Interviewer: The target is a bacterial PIN domain-containing protein, and the binder is a 93-residue minibinder.

Target sequence: MKQLRIYIDTSVIGGCLDDEFSLESNQLMEAIKQEKFILLMSDIIVSELINAPQAVKDILLSIPQRVIEVVKITPEVLQLRDAYINEGVVTSKSINDATHVAAATIARADAIISWNFKHIVRLDKMKGYNQINLLNGYGILTIISPLEVTIDEANDN

Starting design: MTEEEKIEKAFQYYRYLYAVLQLRYADVPRSFMKDPSGKDLSYETTEGDFKLVIFKDAKKNELIVSAFHKGKKVLQTIYDKNFNILSITEFRQ

How does the design sit?

Designer: Nothing here is measured in a lab: the structures are computed, and each effect is judged from the predicted interface. The binder's first helix crosses a largely nonpolar patch that includes target V46, L49, I50, L61 and V70. Binder F83 and I85, in a loop, and I88, in a strand, cover the helical face around target D43 and S47.

Interviewer: What does A19S+H69Y do?

Designer: It is predicted to be harmless, with no gain, so the start remains the baseline. Binder A19 only grazes target M41 and V46. Serine, hardly larger, also brushes target D43 and V70 without packing firmly. Binder position 69 makes no lasting contact either way.

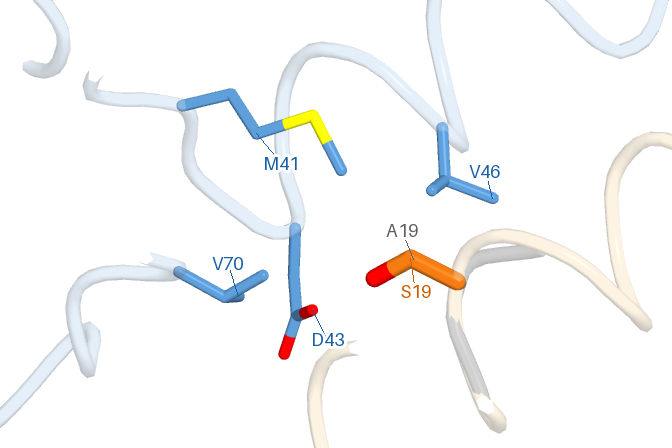
A19S near target M41, D43, V46 and V70, with the old side chain gray, the new one orange and target residues blue. Each close-up shows one of several predicted models, with close polar atoms joined by dashes; some don't hold up in repeat predictions, and the text doesn't count them.

Interviewer: And Y16K?

Designer: It comes out level in the prediction and is not kept. Binder Y16 rests against target Q65 and I68. Lysine preserves both contacts, plausibly through its long carbon chain, and adds a hydrogen bond to the target Q65 backbone. Nearby contacts shift in both directions.

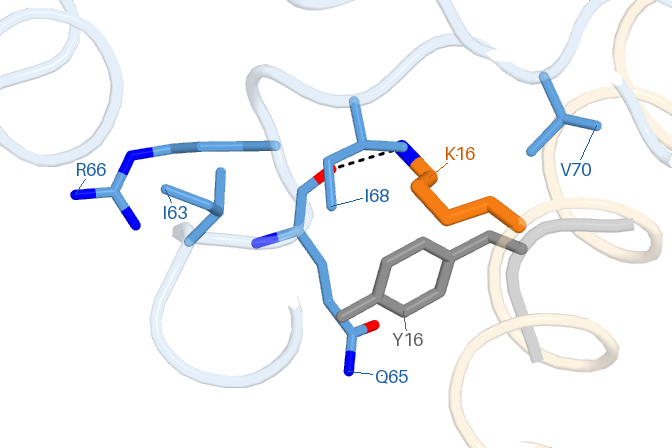
Y16K beside target Q65, I68 and V70.

Interviewer: How does I85L+E90R fare?

Designer: It is computed to be strongly unfavorable, and no reliable placement emerges. In the baseline, binder I85 lies against target D43 and S47, while binder E90 forms a salt bridge with target K72. Arginine would turn that attraction into repulsion, and leucine branches differently from isoleucine. Either could be responsible.

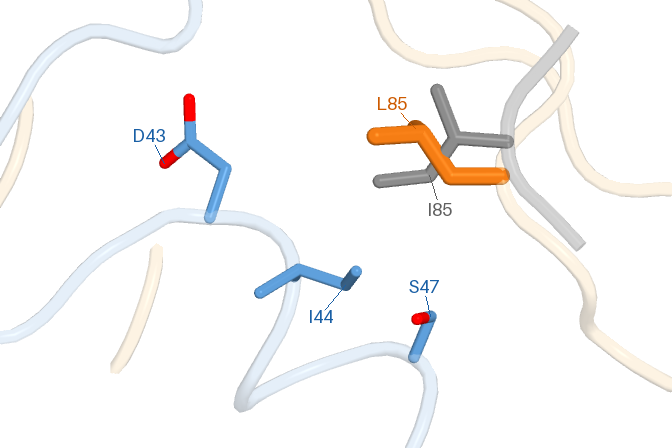
I85L with target D43, I44 and S47.

Interviewer: What about F11M+A19I+R24K?

Designer: That mutant comes out ahead in the prediction and becomes the baseline. Where alanine hardly reached, binder I19 packs against target M41, D43, V46 and V70. Binder position 11 stays off the target, and position 24 loses a faint touch on target L61. Filling a mostly nonpolar hollow is the likeliest explanation, although the three swaps are not separated.

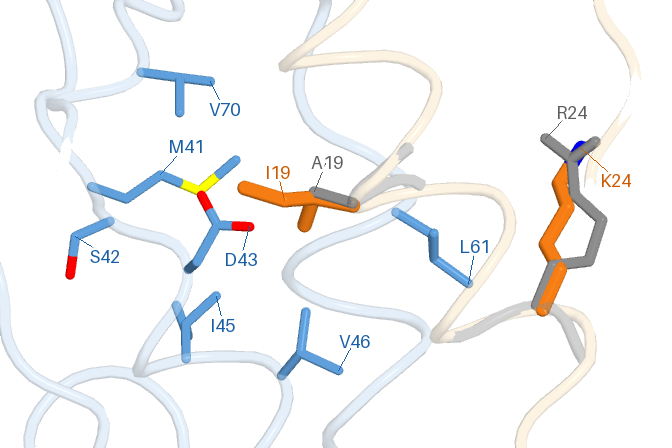
A19I and R24K with target M41, D43, V46, L61 and V70.

Interviewer: What happens with Y16W+L23A+I88H?

Designer: It is expected to hurt. Tryptophan makes the same contacts as tyrosine, but alanine at binder 23 gives up leucine's packing on target V46 and L49. Histidine at binder 88 only skims target D43 and I73, where isoleucine sat snugly. The lost packing probably outweighs a new salt bridge between binder D27 and target K57.

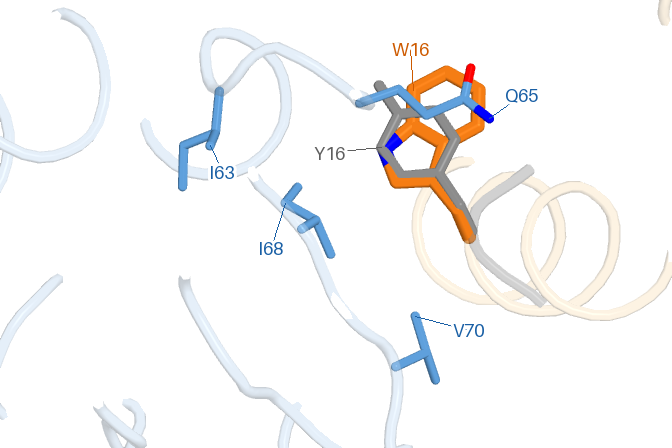
Y16W beside target Q65, I68 and V70.

Interviewer: And Y79F?

Designer: This swap is predicted to be very harmful, leaving the binder without a dependable pose. It removes just a hydroxyl from a strand residue that lightly touches target V46 and S47. Such slight contact does not explain the result, but the hydroxyl evidently matters to the prediction.

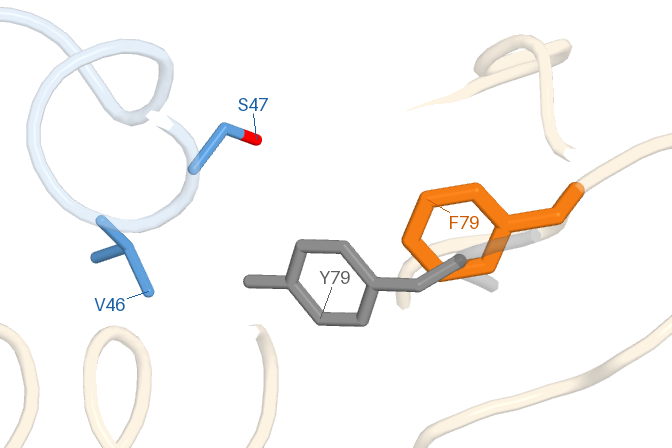
Y79F laid onto the earlier design's pose, near target V46 and S47.

Interviewer: Where does A26I+F83Y+I88L land?

Designer: Behind the baseline, in the prediction. Binder I26 adds target I50 to alanine's contact with target K57. Binder Y83 keeps its backbone hydrogen bond to target S47 and packs more widely. However, binder L88 loses target I73, binder P29 leaves target I50, and binder R30 leaves target N51. Added bulk may displace neighbors, though no single swap can be blamed.

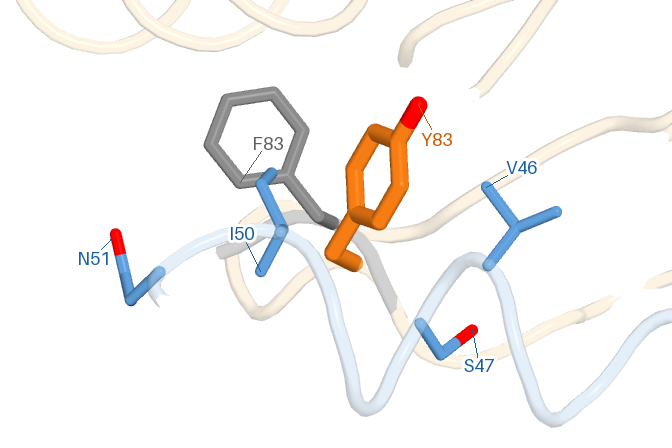
F83Y with target V46, S47, I50 and N51.

Interviewer: What does Y14A+K34A do?

Designer: It is computed to be favorable, and both swaps join the baseline. Neither position in the binder's first helix holds a contact with the target, before or after. Elsewhere, binder I85 picks up target I44, and binder E90 stops packing on target K72. Alanine suits helices, so the benefit may be indirect, but the contacts do not settle it.

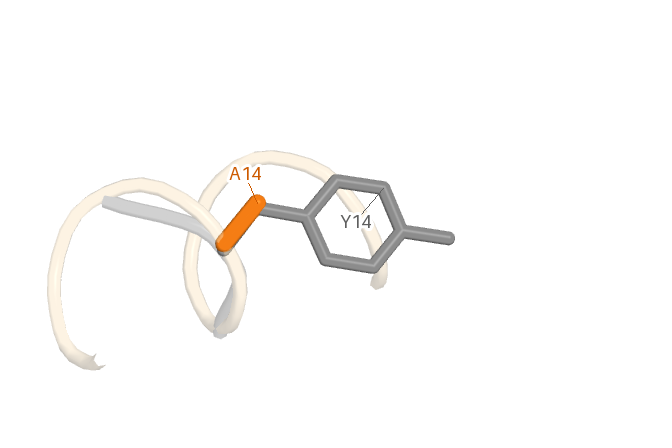
Y14A, with no target residue close enough to be drawn.

Interviewer: How about Y13W+A26E+I85S?

Designer: That is expected to hurt badly. Binder W13 leans on target Q65 as tyrosine did, and binder E26 gains a salt bridge with target K57. But serine at binder 85 keeps only a trace of isoleucine's packing on target D43, I44 and S47, and binder F83 loses its backbone hydrogen bond to target S47. A loosened loop is a plausible cause.

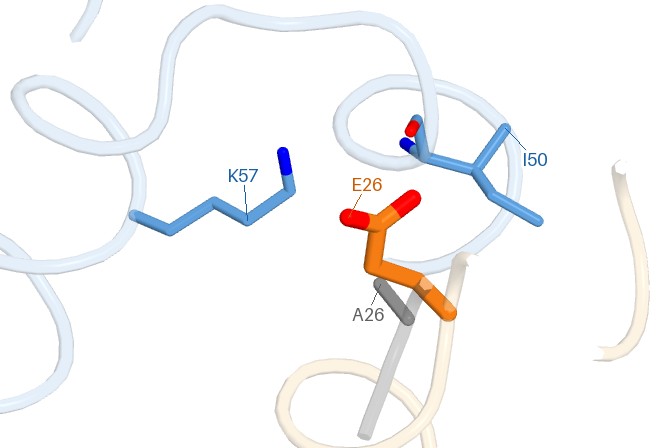
A26E beside target I50 and K57.

Interviewer: And Q22G+L23V+P29L?

Designer: The mutant comes out far behind in the prediction. Glycine at binder 22 all but abandons glutamine's contact with target V46. Binder V23 keeps leucine's partners and adds target K57 and L61, while binder L29 still meets target I50. Glycine and valine both favor helices less than the residues they replace, which may count for more than the added contacts.

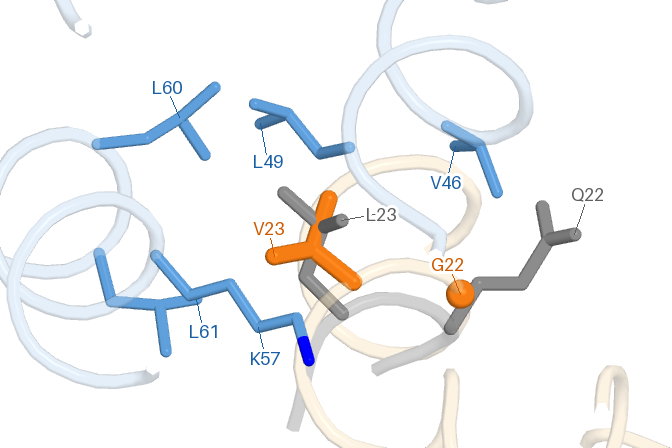
L23V and Q22G with target V46, L49, K57, L60 and L61.

Interviewer: What comes of P29S+F83E+I85L?

Designer: It is computed to be highly unfavorable. Binder S29 still reaches target I50. Binder E83 forms a hydrogen bond to target N51, but loses the backbone bond to target S47 and sets a charge beside nonpolar target I50. Binder L85 merely grazes target S47, without isoleucine's hold on target D43 and I44. Again, a weaker grip by the loop may be the cause.

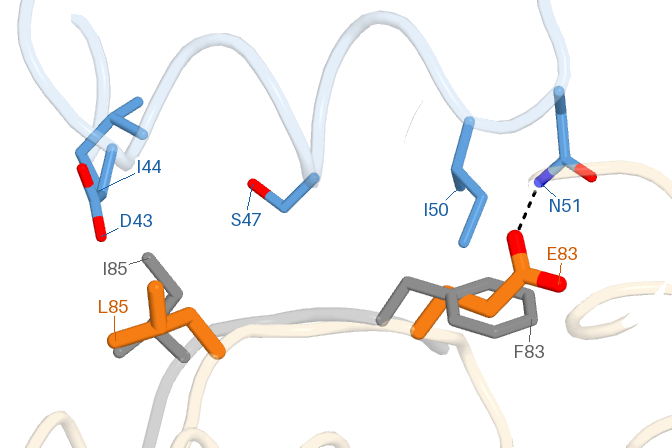
F83E and I85L with target D43, I44, S47, I50 and N51.

Interviewer: What does Y16G do?

Designer: It is predicted to be harmless, and the baseline stays. Glycine leaves only faint contact with target Q65, I68 and V70, so tyrosine's packing on the first two appears dispensable.

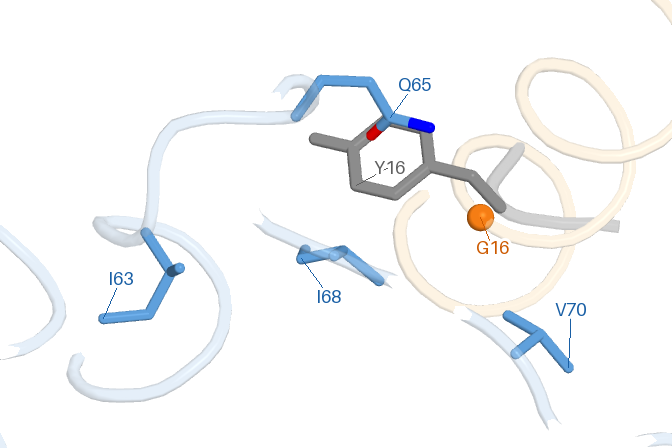
Y16G near target Q65, I68 and V70.

Interviewer: And Y16N+A26L+F83Y?

Designer: The computed effect is neutral, so none is carried forward. Binder N16 trades packing on target Q65 for hydrogen bonds to the backbone of target Q65 and I68. Binder L26 reaches target L49 as well as I50 and K57. Binder Y83 keeps target I50 and the backbone bond to target S47, dropping target N51. These swaps are tolerated together, though their effects could be cancelling.

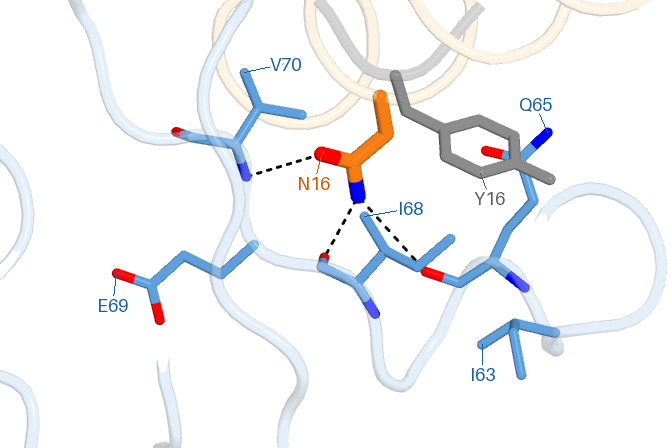
Y16N with target Q65, I68 and V70.

Interviewer: How does Y16K fare on the current baseline?

Designer: Here it is expected to hurt. Lysine hydrogen-bonds to the backbone of target Q65 and I68, and adds target V70 to tyrosine's contacts. Yet binder Y13 loses target Q65, binder I85 loses target I44, and binder I88 loses target I73. Some of those losses also occur in neutral mutants, so the cause is uncertain. The same swap was neutral on the starting design, which suggests that its surroundings matter.

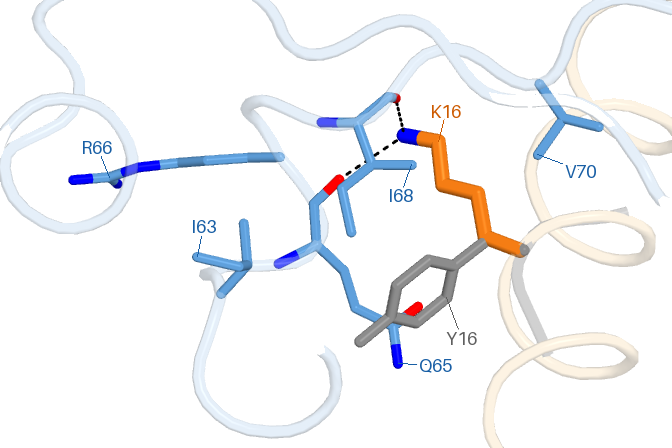
Y16K among target Q65, R66, I68 and V70.

Interviewer: What about P29M?

Designer: It is predicted to be helpful and is kept. Proline and methionine both pack on target I50. Elsewhere, binder I19 gains target I45, and binder L23 loses target V46. Methionine's flexible, nonpolar chain may fit target I50 better, and replacing proline may relax the binder's helix.

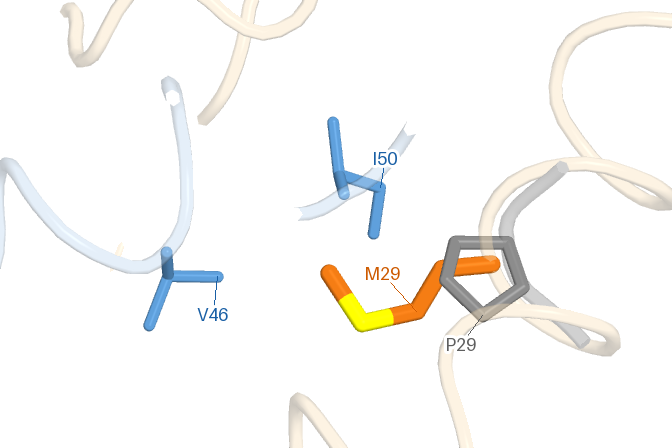
P29M beside target V46 and I50.

Interviewer: Which design is best overall?

Designer: The one carrying F11M+Y14A+A19I+R24K+P29M+K34A. It comes out far ahead of the start in the prediction, with a confidently modelled interface.

Final design: MTEEEKIEKAMQYARYLYIVLQLKYADVMRSFMADPSGKDLSYETTEGDFKLVIFKDAKKNELIVSAFHKGKKVLQTIYDKNFNILSITEFRQ

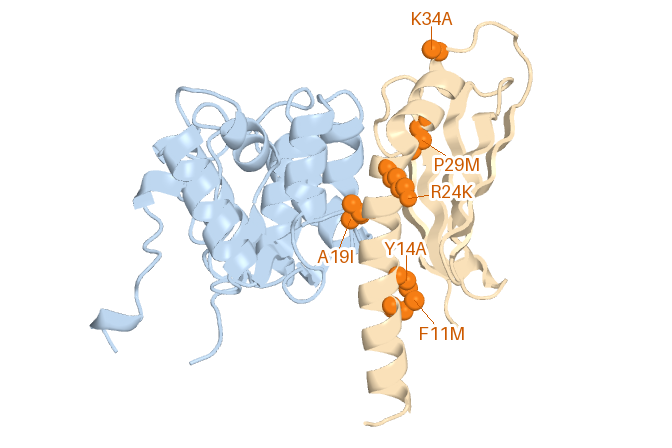
The final complex, with the target pale blue, the binder pale orange and side chains that differ from the start as orange spheres.

Interviewer: So what does this target want from a binder?

Designer: The predictions favor nonpolar packing from both helix and loop. On the binder's helix, that means isoleucine at 19 against target M41, I45, V46 and V70, leucine at 23 against target L49, and methionine at 29 against target I50. Further along, they favor an aromatic ring at binder 83, with its backbone bonded to target S47, and isoleucines at binder 85 and 88, covering target D43, I44 and I73. Apart from methionine 29, these preferences are inferred from combined swaps.

Binder position 16 needs no large side chain, though lysine there can cost. The predictions argue against removing the hydroxyl of binder Y79 and, less directly, against replacing binder I85, putting glycine at 22 or placing a positive charge at 90, opposite target K72. New salt bridges to target K57 do not appear to make up for lost packing.